Biochemist: The target is the ribosomal-protein-alanine N-acetyltransferase of an unclassified Oribacterium, with the sequence: MIKNLFPIIPRIENDGIVLDRITQKDAEDLKDFVSSSAVYEYEPTFLFEKKYDDVTYVIDHLYDECLESSLILGIYVDDKFAGIAEFYGFSDRIHKVSIGFRLSEKYWGRGIGTRAVKAMIDYLETQTNIEIIQASTLPENNRSARVLEKLGFTPVVKNSDEDWGFGGLTPTDKWIL

The starting minibinder is: SVREQMLAYLDQEIEKVGGDPEVVRRRDELAAYYDANPGLTNSQAYELALEVLLAIHRTAPAQEAAQ

Co-folded model of the target and the binder:
């Protein structure tokens, strides 16, 4: 489970990027972030930060209720909230975890996604027993695909039908590092 | 199909470890299992292939260095 993979909520630093706990100091930025249609255009509908309308409640439960199924960290650039890094889908049997990320639109095209995902990979490889790192993307999500390609992920499956919460099955590309 | 794509990916990964006979056997057993079980979902097929991938990752044995 995610709790066993992350017995202590980590603070991860890499190349000017910090991944750290989201706290109530981020409430205003998180509220704006979860309201952006651009940020969530290629994301599932069932993400924890969108589960409740009250972001204070969301933040209060990120590291208890949400932690049963995922670990969500804030992505910070110059101490400003820039987005979310997420670990999910942990399988202890095959030492696998899935990763995702999403950035506020004003941070796109600046290499921040690549630096954030590299920080996640480096942590998983040096601080955990994970052997398989997976990501899933909608085929249209070219920004995320480019990040995964730069970091050496292999596109192993095209058009796997999966439930993203859009009222049916959605073609999904799957990537392995 | 997911099955075909994962088998192709596993073949590439097996080549990287020199075609180790044990992982080749596991890959062939997976292909036979796919043929015997046409009702597998894409998710089930994918997860079964990840088990073979884990075996590939663990196949760099210290015993090859024992010569």
């Amino acid at each position: 489970m995610i709790k066993n993979l992350f017995p202590i909520i980590p603070r991860i630093e890499n190349d000017g990027i910090v991944l750290d706990r989201i706290t109530q100091k981020d409430a205003e930025d998180l509220k704006d972030f979860v309201s952006s249609s651009a940020v969530y255009e290629y994301e599932p509908t069932f993400l924890f930060e969108k589960k409740y309308d009250d972001v204070t409640y969301v933040i209060d439960h990120l590291y208890d209720e949400c932690l049963e199924s995922s670990l969500i960290l804030g992505i910070y650039v110059d101490d400003k909230f820039a987005g979310i890094a997420e670990f999910y889908g942990f399988s202890d049997r095959i030492h696998k975890v899935s990763i995702g990320f999403r950035l506020s639109e004003k941070y796109w095209g600046r290499g921040i996604g690549t630096r954030a995902v590299k920080a996640m990979i480096d942590y998983l490889e040096t601080q955990t027993n994970i052997e398989i790192i997976q990501a899933s993307t909608l085929p249209e999500n070219n920004r995320s695909a480019r990040v995964l390609e730069k970091l050496g992920f292999t596109p192993v499956v095209k058009n796997s039908d999966e439930d993203w919460g859009f009222g049916g099955l959605t073609p999904t590309d799957k990537w392995i590092l | 199909s997911v099955r075909e794509q994962m088998l192709a990916y596993l073949d590439q990964e097996i080549e990287k470890v020199g075609g180790d006979p044990e992982v080749v056997r596991r890959r062939d057993e997976l292909a036979a299992y796919y043929d015997a079980n046409p009702g597998l979902t894409n998710s089930q097929a994918y997860e079964l292939a990840l088990e073979v991938l884990l075996a590939i990752h663990r196949t760099a044995p210290a015993q090859e260095a024992a010569q």

Structural biologist: Every structure and every change in binding here is computed, with no measurement to confirm it.

Biochemist: In the first trial, what's the predicted binding outcome of P61A in the binder?

Structural biologist: An improvement, so this becomes the best design so far. Position 61, in the binder's third helix, has no steady contact with the target as proline or alanine, so contacts don't explain the gain. Alanine may simply suit the helix better.

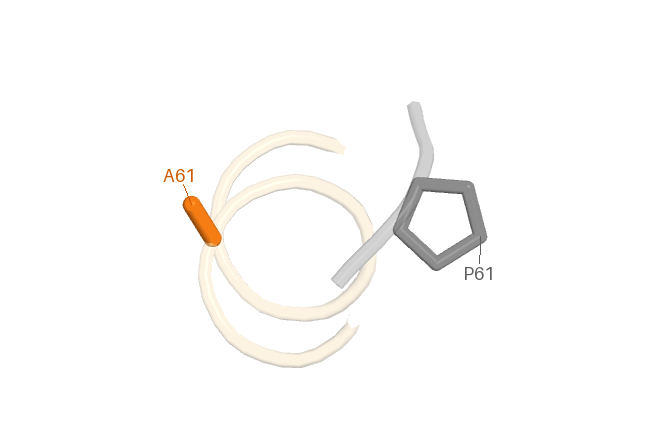
P61A, with the old binder laid onto the new pose and no target residue near enough to draw; close-ups show old side chains in gray, new ones in orange and target residues in blue. Dashes in these pictures mark polar contacts in a single prediction; the text counts only contacts that most of the models share.

Biochemist: Can D20E be regarded as beneficial for engaging the target?

Structural biologist: No, it is predicted to be inconsequential, and Asp20 stays. The substitution lengthens an acidic side chain in a binder loop, and neither version makes lasting contact with the target.

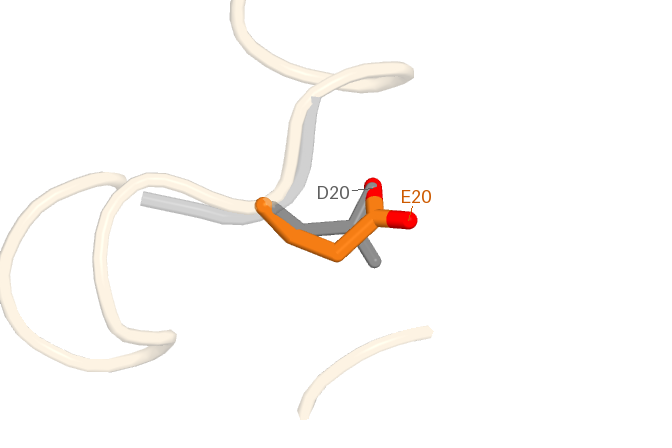
D20E, with no target residue close enough to draw.

Biochemist: Do N42M and E51D together do anything to binding?

Structural biologist: Yes, they greatly weaken predicted binding, and both are dropped. In the third helix, Asn42 only grazes the target's Ser160 and Asp161, whereas methionine rests against them. At binder position 51, aspartate keeps glutamate's salt bridge to the target's Arg93 but loses the packing against it. A greasy side chain beside polar residues could be costly, as could the shorter acid; this trial can't separate them.

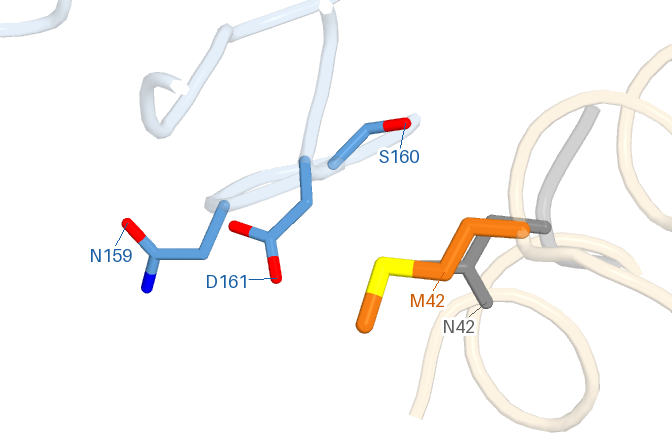
N42M beside the target's Asn159, Ser160 and Asp161.

Biochemist: Is binding enhanced by the Y9V variant?

Structural biologist: No, it is diminished in the prediction, so Tyr9 stays. From the first helix, its ring lies across the target's Thr154, Val156 and Ile176, while valine reaches only Val156. The binder's Val2 also loses touch with the target's Ser160, and its Tyr46 with the target's Ile176. Valine seems too small to cover this largely nonpolar strand surface.

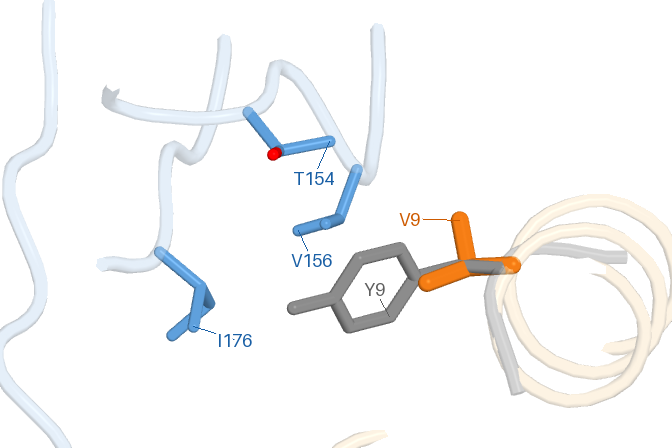
Y9V with the target's Thr154, Val156 and Ile176.

Biochemist: Would the binder bind better or worse after Y46K?

Structural biologist: Far worse, by prediction, and it is set aside. Tyr46, in the third helix, hydrogen-bonds to the target's Gln134 and nestles against that residue, Val157, Lys174 and Ile176. The lysine variant can't be placed reliably on the target, so its contacts are unknown. Plausibly, losing the broad ring and bringing a positive charge near the target's Lys174 both hurt.

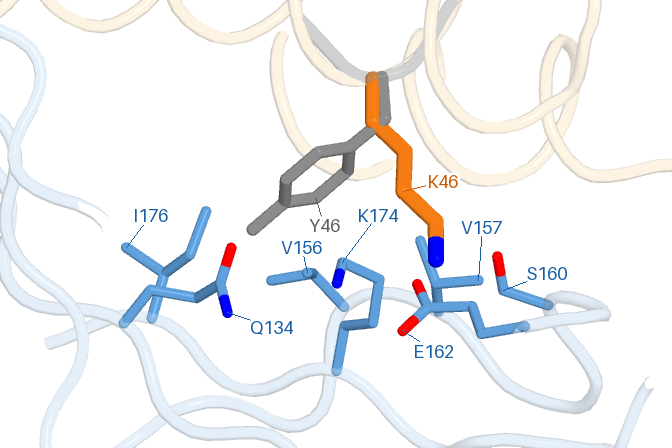
Y46K laid onto the earlier design's pose, with target residues including Gln134, Val157, Lys174 and Ile176.

Biochemist: What's the expected outcome of R58Y?

Structural biologist: No meaningful shift, so Arg58 remains. This third-helix arginine hydrogen-bonds to the target's His95, and both leans on and forms a salt bridge with its Glu131. Tyrosine keeps only the packing against Glu131. Those polar bonds may add little overall, or the ring may make up for them.

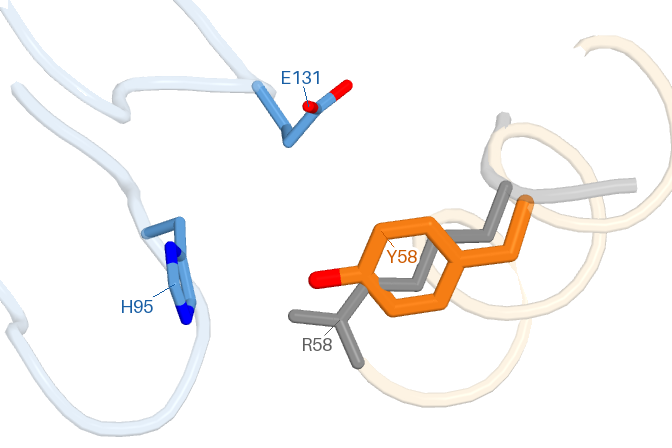
R58Y with the target's His95 and Glu131.

Biochemist: Can E47S be considered beneficial?

Structural biologist: No, it is predicted to be detrimental and isn't kept. Glu47, in the third helix, forms a salt bridge with the target's Lys96, while serine makes no stable contact. Removing the negative charge near that lysine is a likely cause.

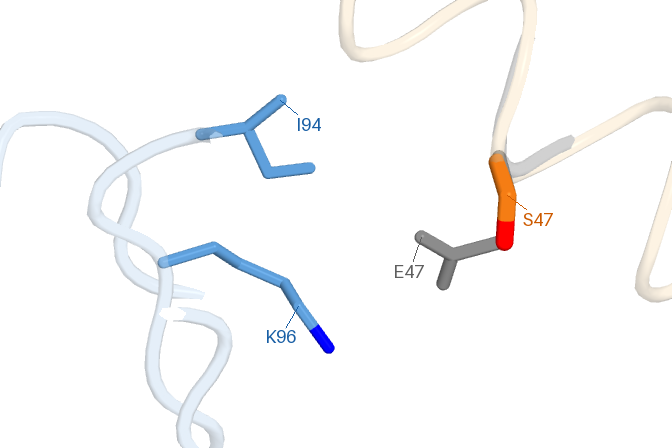
E47S with the target's Ile94 and Lys96.

Biochemist: Does L50E do anything to binding at all?

Structural biologist: Yes, it sharply weakens computed binding, so Leu50 stays. This third-helix leucine sits against the target's Ile94 and Lys96. Glutamate still touches both and even forms a salt bridge with Lys96. But the binder's Glu47 loses its own bridge to that lysine, and its Tyr46 loses the hydrogen bond to the target's Gln134. I infer that a charge is poorly tolerated in this partly hydrophobic spot, and that the new bridge merely displaces an existing one.

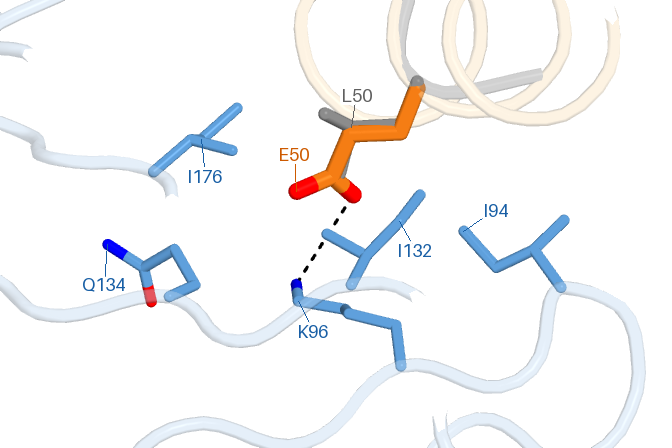
L50E with the target's Ile94, Lys96, Ile132, Gln134 and Ile176.

Biochemist: Is binding enhanced by the variant combining Q5V and R58H?

Structural biologist: No, it is predicted to be greatly diminished, and neither is carried forward. Gln5, in the first helix, touches the target's Val157 and hydrogen-bonds to the backbone of its Lys158. Valine touches the target's Val156 and Val157, but its side chain can't hydrogen-bond. Histidine at binder position 58 trades all of arginine's contacts for a hydrogen bond to the target's Glu131.

Elsewhere, the binder's Val2, Met6 and Leu50 lose contact with the target's Ser160, Val157 and Lys96, respectively. The tolerance for R58Y makes me suspect Q5V, but histidine isn't tyrosine, and neither substitution is tested alone.

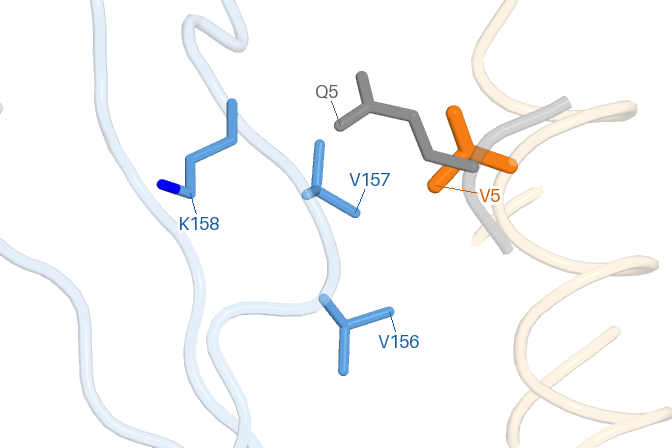
Q5V with the target's Val156, Val157 and Lys158.

Biochemist: Would the binder bind better or worse after Y9N?

Structural biologist: Much worse, the prediction says, so Tyr9 stays again. Asparagine touches the target's Val156 and gains a hydrogen bond to its backbone, but gives up the ring's contacts with Thr154 and Ile176. The binder's Val2 and Tyr46 lose the same contacts as with Y9V. A small polar group apparently can't replace broad nonpolar coverage.

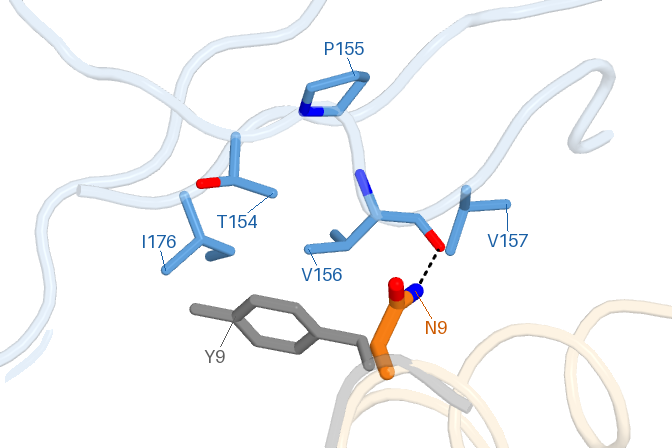
Y9N with target residues including Thr154, Val156 and Ile176.

Biochemist: What's the modelled binding outcome of H57K?

Structural biologist: An improvement, and it joins P61A in the best design so far. His57, in the third helix, hydrogen-bonds to the backbone of the target's Glu131. Lysine instead lies along the target's Ile132 and hydrogen-bonds to the backbone of Leu177, the last residue of that sequence. A longer, flexible, positively charged side chain seems better able to reach that spot.

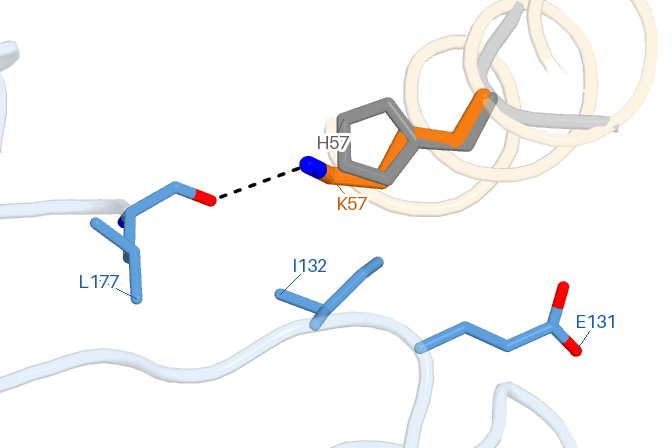
H57K with the target's Glu131, Ile132 and Leu177.

Biochemist: Can A8V be regarded as beneficial?

Structural biologist: No, it is expected to be inconsequential, and Ala8 is retained. Although it neighbours Tyr9 in the binder's first helix, neither alanine nor valine here engages the target steadily, so the extra bulk seems to have nothing to grip.

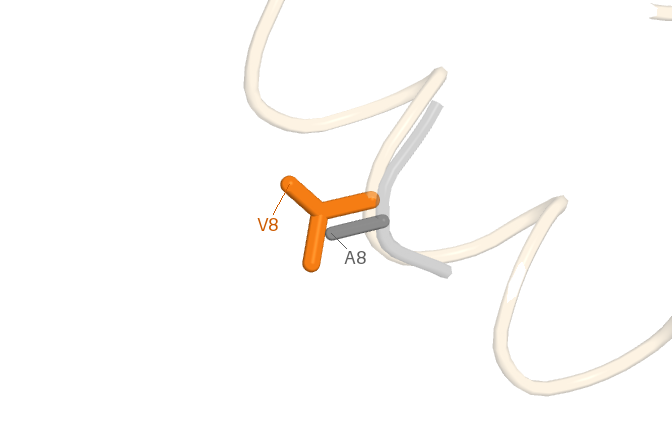
A8V, with no target residue close enough to draw.

Biochemist: Does Y9F do anything to binding?

Structural biologist: Not really, it's predicted to be neutral, so tyrosine stays. Phenylalanine covers the target's Thr154, Val156 and Ile176 just as tyrosine does. Set beside the valine and asparagine variants, this suggests that the ring matters and the hydroxyl is dispensable.

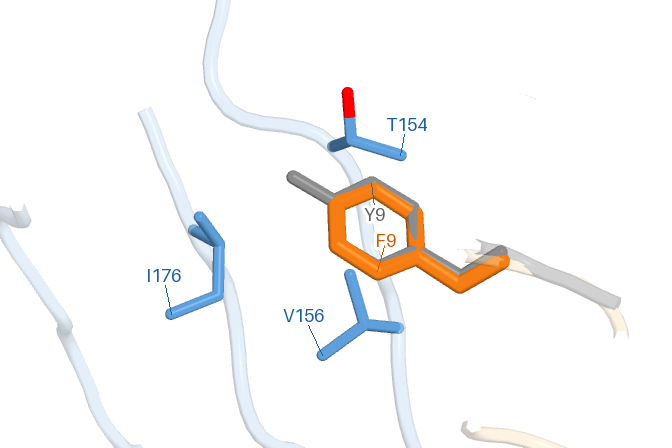
Y9F with the target's Thr154, Val156 and Ile176.

Biochemist: Is binding enhanced by the E47D variant?

Structural biologist: No, it is essentially unaltered in the prediction, and Glu47 is kept. Aspartate loses the salt bridge to the target's Lys96 and has no persistent contact. Serine loses it too and fares worse, so the bridge alone can't explain these results. A negative charge in the vicinity may be enough.

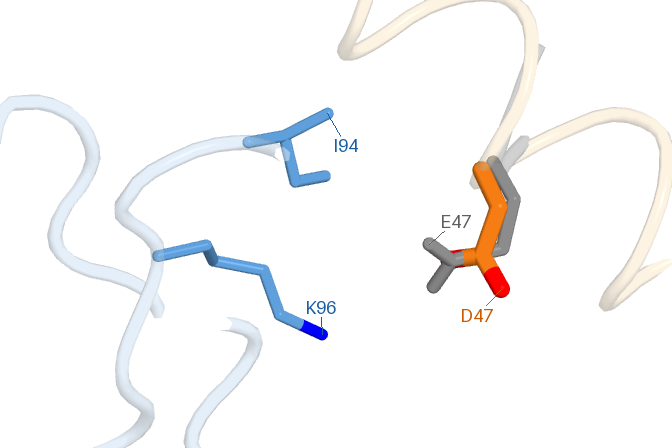
E47D with the target's Ile94 and Lys96.

Biochemist: Would the binder bind better or worse after D20E together with A45E?

Structural biologist: Better, as predicted, and both enter the best design so far. Neither position 20 in the loop nor position 45 in the third helix holds a contact with the target before or after, so contacts offer no explanation. D20E alone is neutral in an earlier design, which points toward A45E or the combination, but A45E is never tested alone.

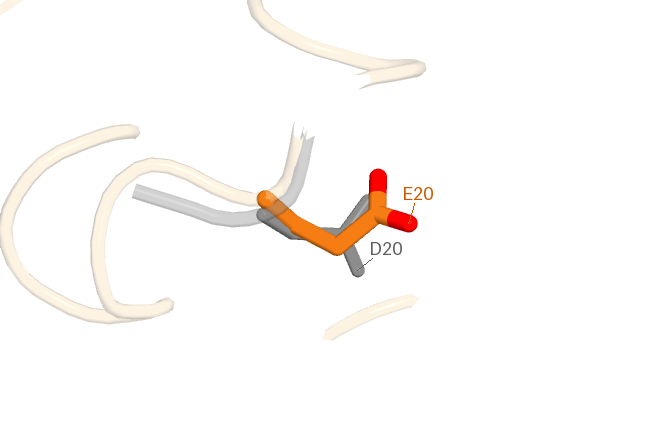
D20E, with no target residue near enough to show.

Biochemist: What's the predicted outcome of K57R?

Structural biologist: No meaningful shift, so Lys57 stays. Arginine keeps the hydrogen bond to the target's Leu177 backbone and adds one to the Glu131 backbone. It gives up the packing against the target's Ile132, and the binder's Arg58 stops leaning on Glu131. The gains and losses may cancel, with either long basic side chain serving.

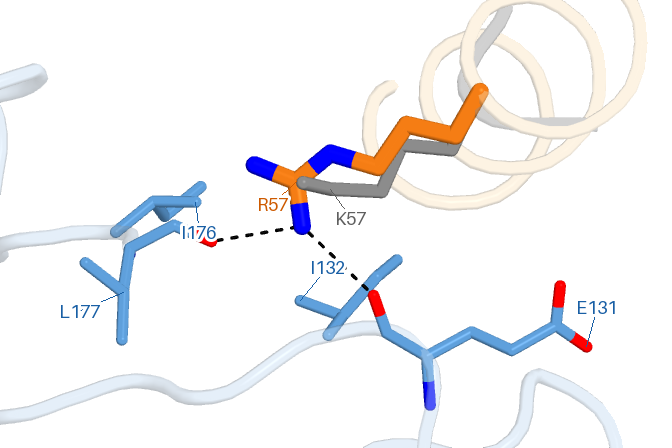
K57R with the target's Glu131, Ile132, Ile176 and Leu177.

Biochemist: Can N42K combined with E47A be regarded as beneficial?

Structural biologist: No, the pair is predicted to be detrimental and is left out. Lysine at binder position 42 replaces asparagine's glancing contacts with a salt bridge to the target's Asp161, while alanine at 47 loses the bridge to the target's Lys96. The binder's Val2 and Glu51 also lose their packing against the target's Ser160 and Arg93, respectively. The decline resembles E47S, which also removes the charge, though N42K's share is unknown.

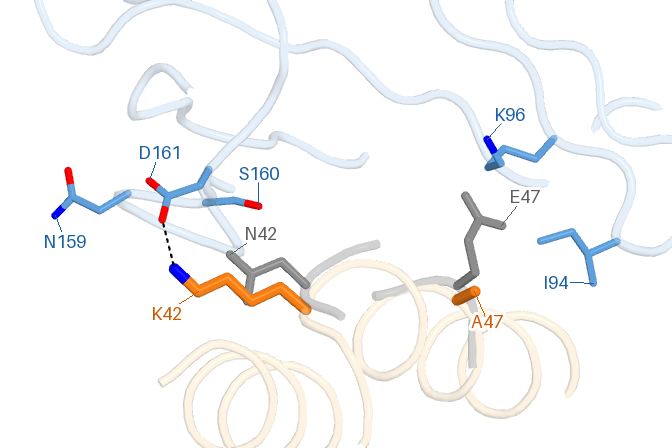
N42K and E47A with the target's Ile94, Lys96, Asn159, Ser160 and Asp161.

Biochemist: Which design is best overall?

Structural biologist: The one carrying D20E, A45E, H57K and P61A. It is predicted to bind far better than the starting design, with a confidently modelled interface. Its sequence is: SVREQMLAYLDQEIEKVGGEPEVVRRRDELAAYYDANPGLTNSQEYELALEVLLAIKRTAAAQEAAQ

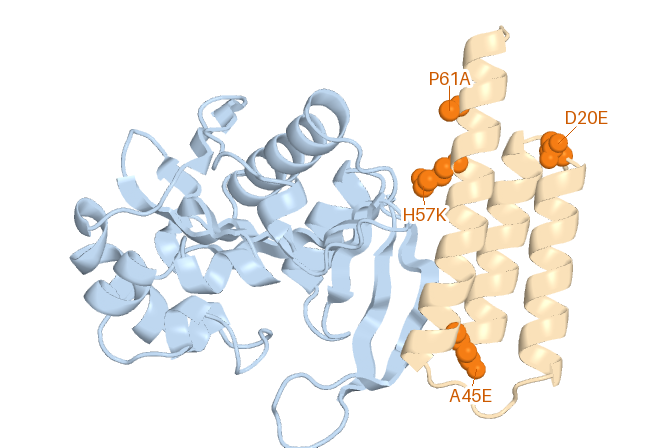
The final complex, with the target in pale blue, the binder in pale orange and side chains that differ from the start as orange spheres.

Biochemist: So what does this target want from a binder?

Structural biologist: The predictions favor broad nonpolar side chains on its strands, with polar contacts around them. The binder's first helix needs an aromatic ring at 9, tyrosine or phenylalanine, over the target's Thr154, Val156 and Ile176. Binder residues Val2, Gln5 and Met6 cover the target's stretch from Val156 to Ser160, and Gln5's hydrogen bond to the backbone there looks worth keeping.

In the third helix, they favor Tyr46 against the target's Gln134, Val157, Lys174 and Ile176, although its hydrogen bond is absent from the final model. They also favor Leu50 against the target's Ile94 and Lys96, an acid at 47 near that lysine, and lysine or arginine at 57 reaching the target's Leu177. The binder's Leu53 and Leu54 add untested packing, its Glu51 pairs with the target's Arg93, and position 58 accepts arginine or tyrosine. Away from the contacts, Ala61 and the Glu20 and Glu45 pair are favored for uncertain reasons.

The predictions argue against a small side chain at binder position 9, lysine at 46, glutamate at 50 and loss of the charge at 47. Above all, avoid buying a new hydrogen bond or salt bridge at the cost of the hydrophobic contacts that appear to carry this interface.